# Refining a minibinder against 6,7-dimethyl-8-ribityllumazine synthase

The target was 6,7-dimethyl-8-ribityllumazine synthase from Valsaceae.

Target sequence: MAASPAPPASPASNKAILGIGLRSNSEFPESVVMENLAQQTALAKEAGFSVDTYFVEPQDPSKTLDVIRKAIRSRPQWDGVMIGFGVRGDPAHTSLFELAVNTCIEEIKPVPRFAFNVSPGSTVEALMRVFT

Starting binder sequence: SEEELEKFLERARDGFEEFLEHHLERGASPEEAREKAIKALVKLRKSQQPGSDDEETYEALKELLEEYLREQQ

All structures and outcomes described here were predicted by computation, and none was tested in an experiment.

## The binder helices beside target F28 and P29

In trial 1, the substitution F19Y in binder helix 1 gave a predicted gain over the starting design. F19 had rested against target F28, P29 and V32, and tyrosine covered the same nonpolar patch. Tyrosine keeps the aromatic ring and adds a hydroxyl, but no new hydrogen bond to the target appeared, so the contacts did not explain the gain. The variant became the current lead.

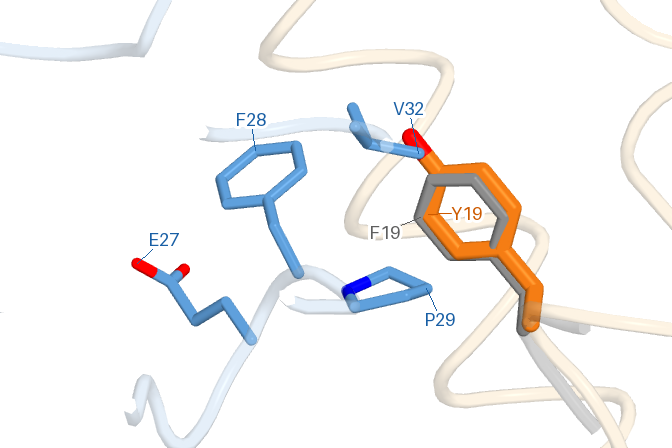
F19Y beside target E27, F28, P29 and V32, with the old side chain in gray, the new one in orange and the target's residues in blue. Each close-up shows one of several predicted models, with close polar atoms joined by dashes; a bond that most other predictions lack is treated as absent in the text.

Trial 2 added E18D+Q48L, and predicted binding was improved. In helix 1, the shorter D18 preserved both the contact with target P29 and the hydrogen bond to target S31. In helix 2, Q48 had only grazed target N36 and G121, whereas L48 settled against G121. Binder A40 also gained contact with target E27. Glycine leaves its backbone accessible, and leucine may have covered it better than polar glutamine did, although neither substitution was tested alone. Both were carried forward.

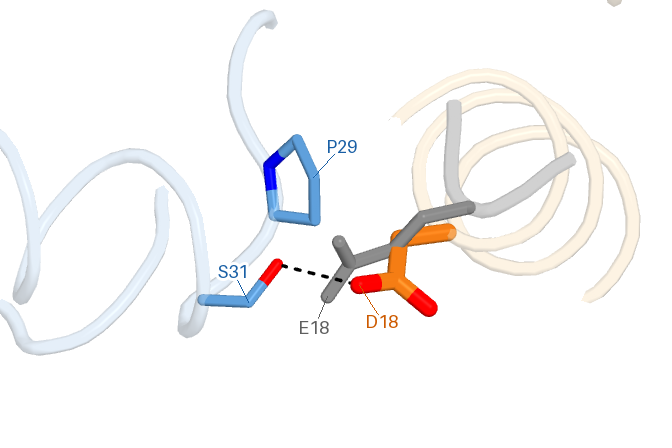
E18D beside target P29 and S31.

Y19I+L44M, in trial 3, brought a large predicted loss. I19 still met target F28 and V32 but no longer reached P29. In helix 2, L44 had touched target F28 and P120, and methionine kept only F28. Elsewhere, binder D18 left target P29, binder K43 lost its hydrogen bond to the backbone of target V118, and binder R11 exchanged a salt bridge with target E35 for a hydrogen bond to Q39. A branched side chain may have been a poor replacement for the flat ring, but either substitution could have loosened the fit. The current lead was retained.

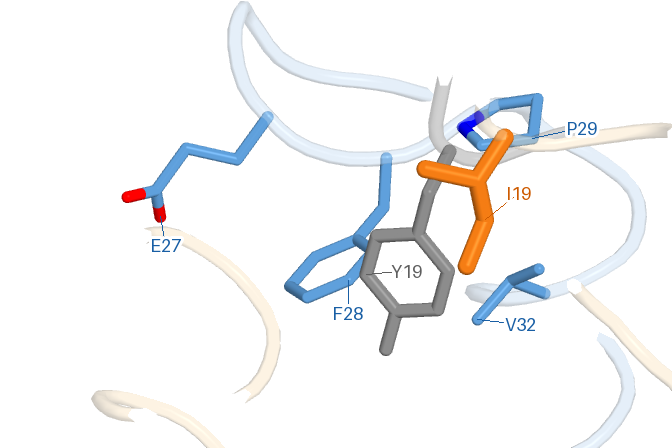
Y19I beside target E27, F28, P29 and V32.

## Binder position 40 and the target loop at E27

Trial 4 introduced R11E+A40L, which was predicted to weaken binding greatly and was discarded. The variant could not be placed reliably on the target, so only the old contacts offered clues. R11 had paired with target E35, and glutamate would turn that attraction into repulsion. A40, in helix 2, had held its methyl group against target E27 and F28, where there may have been too little room for leucine.

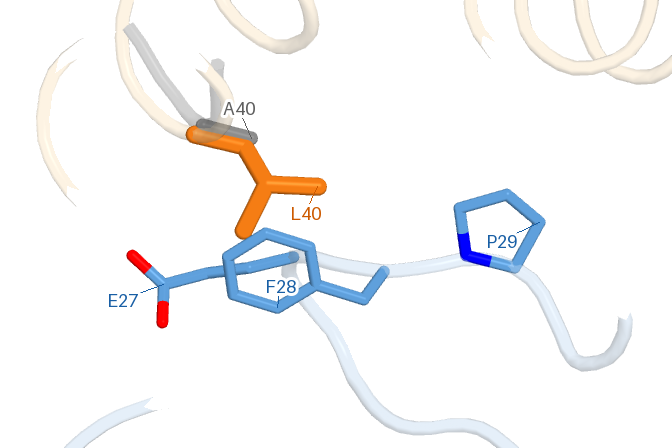
A40L, with the variant laid onto the earlier design's pose, near target E27, F28 and P29.

In trial 5, A40S alone produced a large predicted loss. Serine stayed against target E27 and formed hydrogen bonds to its side chain and backbone, while binder S47 gained one to the backbone of target G121. However, the alanine's contact with target F28 disappeared. Binder D18 and K43 also lost their packing against target P29 and S119, respectively, and binder H23 lost its hydrogen bond to the E27 backbone. A hydroxyl must shed water to enter an interface, so the new bonds may have repaid too little for the disturbed packing. Alanine was kept.

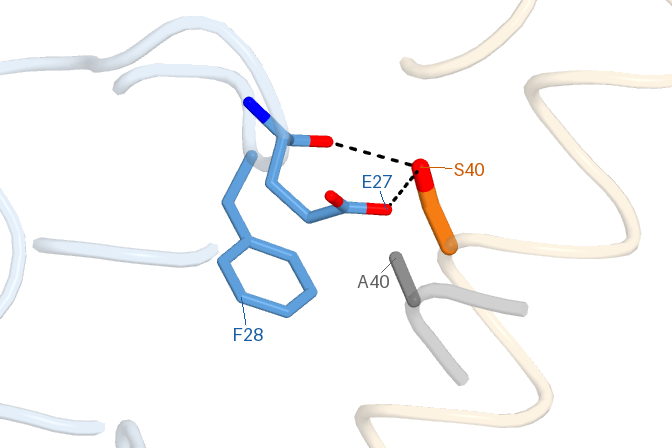
A40S beside target E27 and F28.

With R11S+A40I in trial 6, predicted binding was sharply reduced, and the current lead stood. No dependable bound arrangement emerged. Serine lacks both the charge and the reach that had let R11 pair with target E35. Isoleucine branches close to the backbone and could have crowded target E27 and F28, but the two effects could not be separated.

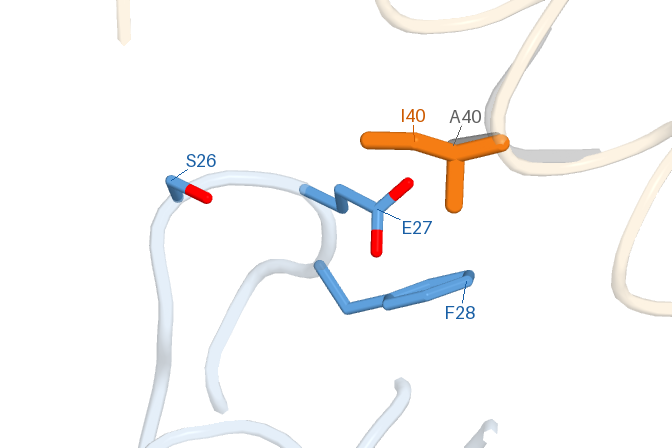
A40I, with the variant superimposed on the earlier design's pose, near target S26, E27 and F28.

Trial 7 combined Y19R+A40T and was predicted to be very harmful. The binder's position on the target became uncertain, and the pair was dropped. Arginine would bring a flexible, charged chain to target F28, P29 and V32, where the tyrosine ring had lain. Threonine would add both bulk and a hydroxyl beside target E27 and F28. Either mismatch might have been enough.

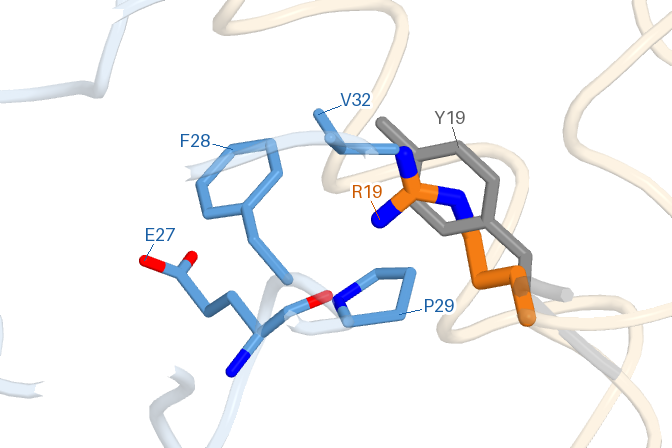
Y19R, with the variant laid onto the earlier design's pose, near target E27, F28, P29 and V32.

## Along binder helix 1 and the target loop at S119

R11A+R26P, tested in trial 8, led to a large predicted loss and was not kept. Before the change, these helix 1 residues had supplied the salt bridge to target E35 and a contact with target S26. Afterward, the modelled complex was too uncertain to interpret. Alanine cannot form a salt bridge, and proline lacks the backbone amide hydrogen used in helical bonding, so a lost charge pair and a distorted helix were both plausible causes.

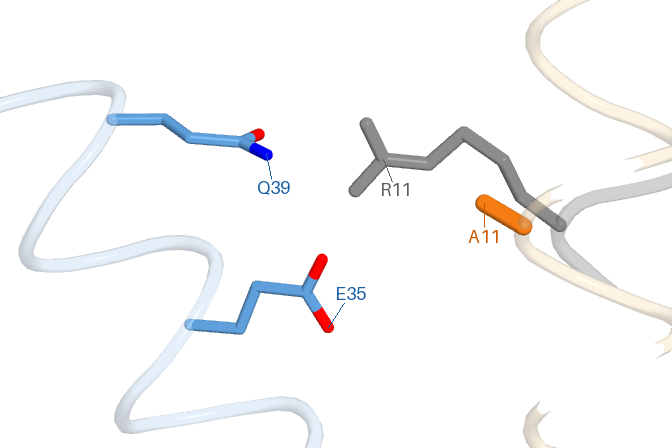
R11A beside target E35 and Q39.

Trial 9 made the substitution K7E, which left predicted binding essentially unchanged. Neither lysine nor glutamate made a persistent contact with the target from this early position in helix 1, which probably explained why even a charge reversal was tolerated. The current lead kept K7.

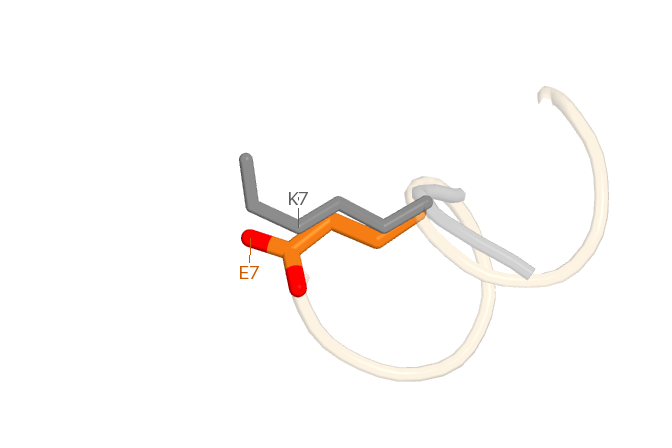
K7E on the binder, with no target residue close enough to be drawn.

S47T, in trial 10, was predicted to be harmless but offered no clear gain. From helix 2, serine had formed a hydrogen bond to target S119 and touched G121 and S122. Threonine preserved the bond and the S122 contact while trading its packing at G121 for S119. The shared hydroxyl apparently let either residue do the job, and S47 remained.

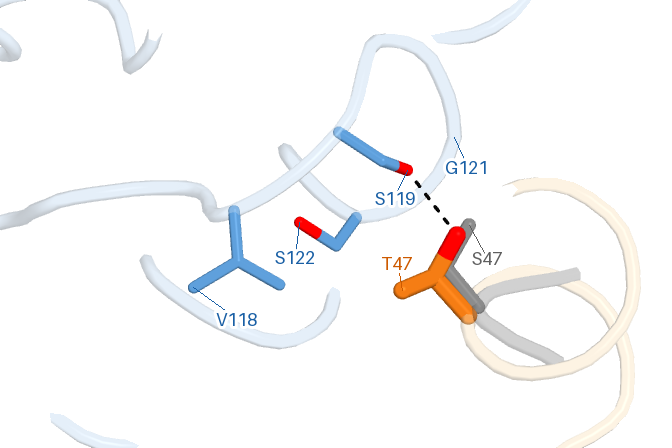
S47T beside target V118, S119, G121 and S122.

In trial 11, L44T+L48F was predicted to weaken binding substantially. F48 lay against target G121 as leucine had, but T44 only brushed target F28 and lost P120. The salt bridge from binder R11 to target E35 also disappeared, as did the contacts of binder D18 with target P29 and binder A40 with target E27. L44 had spanned two target loops, and threonine was probably too short to do so, although the larger ring at position 48 could also have shifted the binder. Neither substitution was retained.

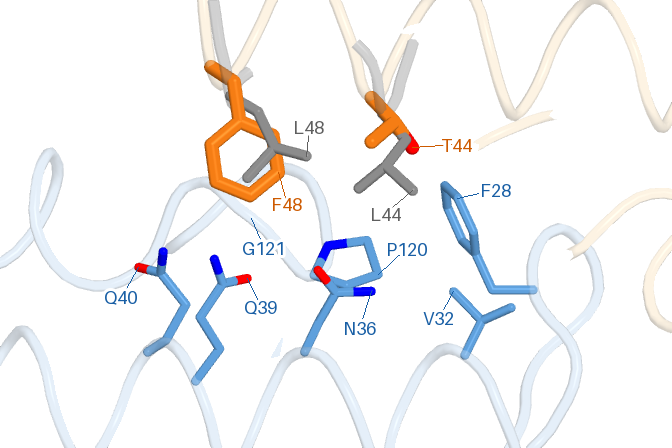
L44T+L48F with target residues including F28, N36, P120 and G121.

Trial 12 tested H22F in helix 1, and the predicted loss was large. Histidine had lain against target F28 and P29 while forming a hydrogen bond to the backbone of target N25. Phenylalanine kept that packing and added target S26, but its ring has no nitrogen with which to make the bond. Binder H23 also lost its bond to the target E27 backbone, and binder D18 and A40 lost contact with target P29 and E27, respectively. The polar ring of H22 may therefore have helped align the binder with this loop, and it stayed in the current lead.

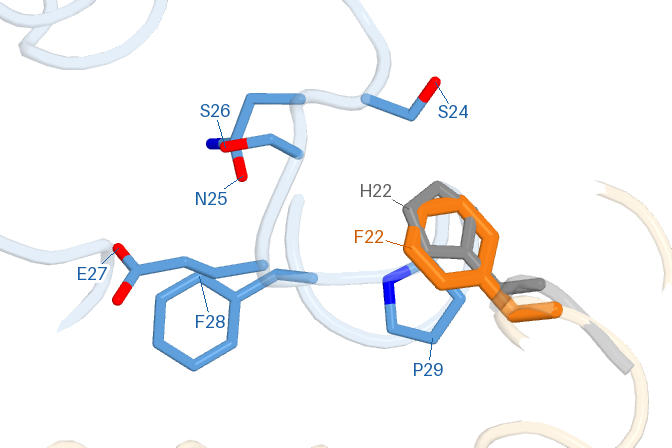
H22F beside the target loop from S24 to P29.

## The target helix at V32 and E35

Trial 13 introduced A12Q+G15H, which was predicted to strengthen binding. Position 12 made no lasting target contact before or after the change. G15 had made none either, but H15 reached from helix 1 to lie against target V32 and form a hydrogen bond to target E35. Histidine suits such a site because it offers both a flat face and a polar edge. These contacts were a likely source of the gain, though replacing glycine may also have steadied the helix, and a contribution from Q12 could not be excluded. Both substitutions entered the current lead.

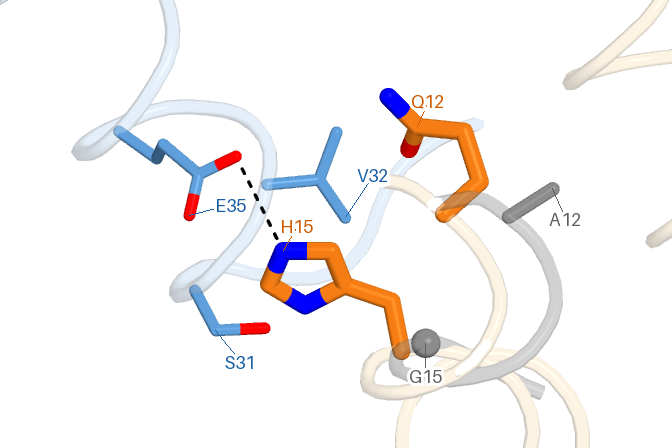
A12Q+G15H with target S31, V32 and E35.

## Around the two target loops

In trial 14, A40L was made alone in the new current lead, and predicted binding was greatly reduced. Alanine had still been nestled against target E27 and F28, whereas the leucine variant had no reliable placement. Unlike trial 4, this trial left R11 intact, showing that A40L was sufficient for a large predicted loss in this background. Crowding was the likeliest reason, and A40 was retained.

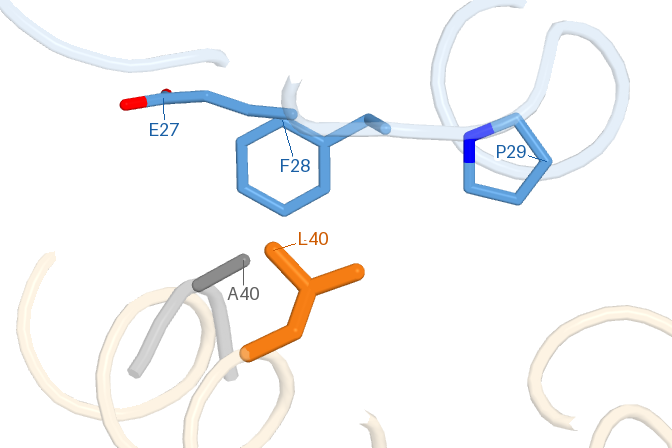
A40L beside target E27, F28 and P29.

The pair R26S+L44T was predicted to be very harmful in trial 15 and was set aside. How the variant would sit on the target was unresolved. In the current lead, R26 only skimmed target N25 and S26, while L44 rested against target F28 and P120. Together with trial 11, this cast suspicion on the short, polar threonine, but L44T had been paired with another substitution each time.

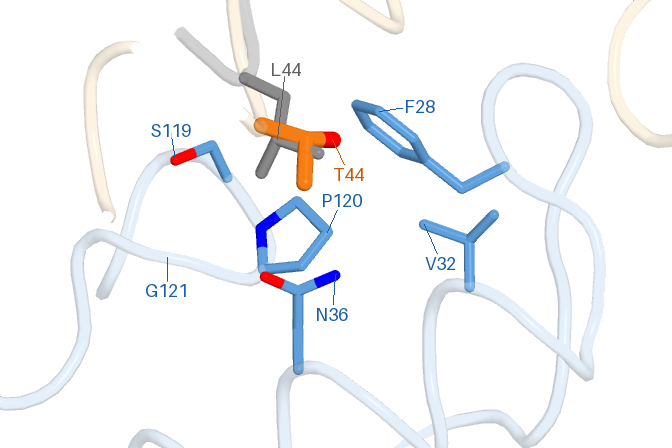
L44T with target residues including F28, V32, S119 and P120.

Trial 16 tried Y19H, with about no change in predicted binding. Histidine covered target F28, P29 and V32 just as tyrosine had, supporting the idea that a flat ring suited this patch. Binder H23 lost its hydrogen bond to the backbone of target E27, which suggested that this bond was dispensable, at least here. The current lead kept Y19.

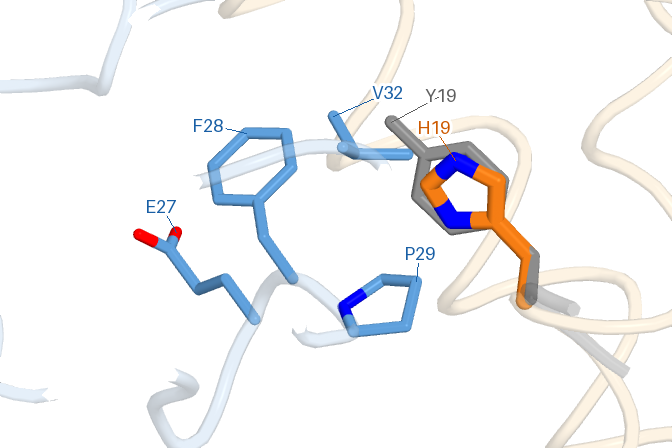
Y19H beside target E27, F28, P29 and V32.

R26M gave a predicted loss in trial 17 and was not carried forward. Methionine made firmer contact with target S26 than arginine, which had only lightly touched N25 and S26. Across the interface, however, binder K43 lost its packing against target S119, and binder S47 its packing against target G121. A closer fit at one loop may have come at the expense of the other.

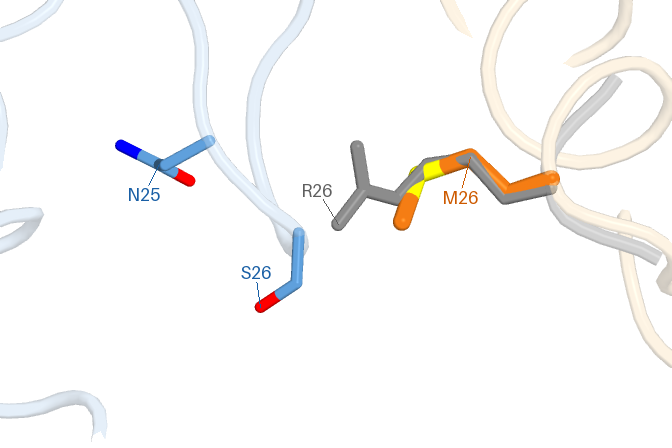
R26M beside target N25 and S26.

In trial 18, L44M+S47Y was predicted to weaken binding severely. This time M44 preserved the leucine's contacts with target F28 and P120. Y47 lay against target F28, S119 and P120 but gave up the serine's hydrogen bond to S119 and its contacts with G121 and S122. Binder K43 lost both its bond to the target V118 backbone and its contact with S119, and binder L48 left target G121. The bulky tyrosine may have wedged helix 2 away from this loop, although methionine could have contributed. The current lead was unchanged.

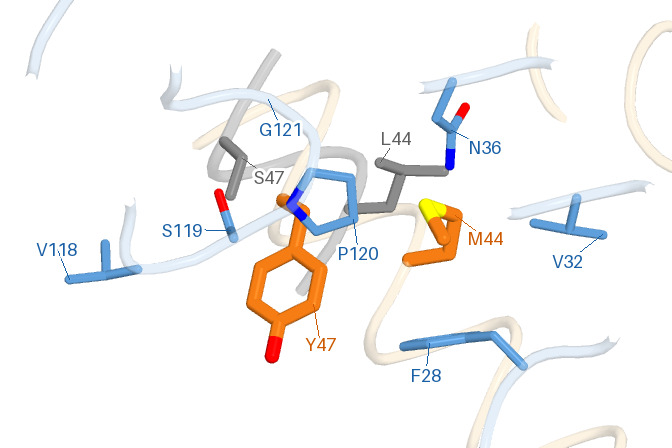
L44M+S47Y with target F28, V32, N36 and the loop from V118 to G121.

## The complete interface

The best design was the one from trial 13, which carried A12Q+G15H+E18D+Y19 in place of F19+Q48L. Its predicted binding was greatly improved over the starting design, and its interface was modelled with confidence.

Final binder sequence: SEEELEKFLERQRDHFEDYLEHHLERGASPEEAREKAIKALVKLRKSLQPGSDDEETYEALKELLEEYLREQQ

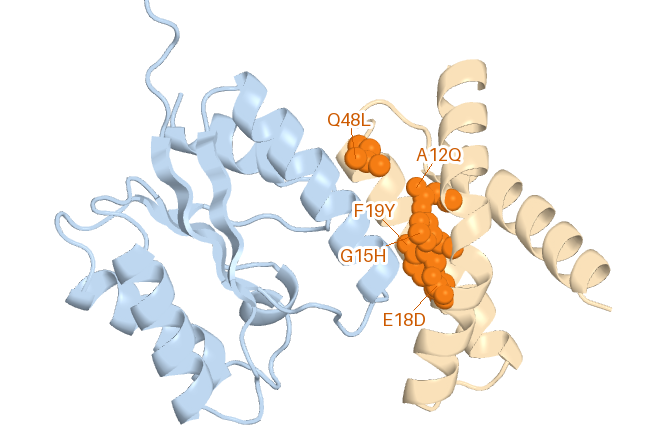
The final complex, with the target in pale blue, the binder in pale orange and the side chains that differ from the start as orange spheres.

## What this target wants from a binder

The predictions favored a binder that surrounded target F28 and P29 while keeping hold of the loop from V118 to S122. On helix 1, they favored an aromatic ring at position 19, with tyrosine ahead of phenylalanine and histidine about level with tyrosine. At position 22 they favored histidine, which combined packing with a hydrogen bond to the target N25 backbone. Binder H15, meeting target V32 and E35, and binder D18, meeting target P29 and S31, extended this face, although each arrived as half of a pair.

On helix 2, the clearest preference was for small, nonpolar alanine at position 40, against target E27 and F28. The favored arrangement also had leucine at position 44 spanning target F28 and P120, and a small hydroxyl-bearing residue at position 47 bonded to target S119. Binder L48, also introduced in a pair, covered target G121. Binder K43, which was never varied, linked the loops through a salt bridge to target E27 and a hydrogen bond to the V118 backbone.

The predictions argued against added bulk or polarity at binder position 40, phenylalanine at 22 and methionine at 26. Replacing R11 or L44, removing the ring at 19 or putting a large ring at 47 also accompanied large predicted losses, though only in paired substitutions. An added contact was a poor guide by itself: the predictions favored new contacts that left the existing fit to both target loops intact.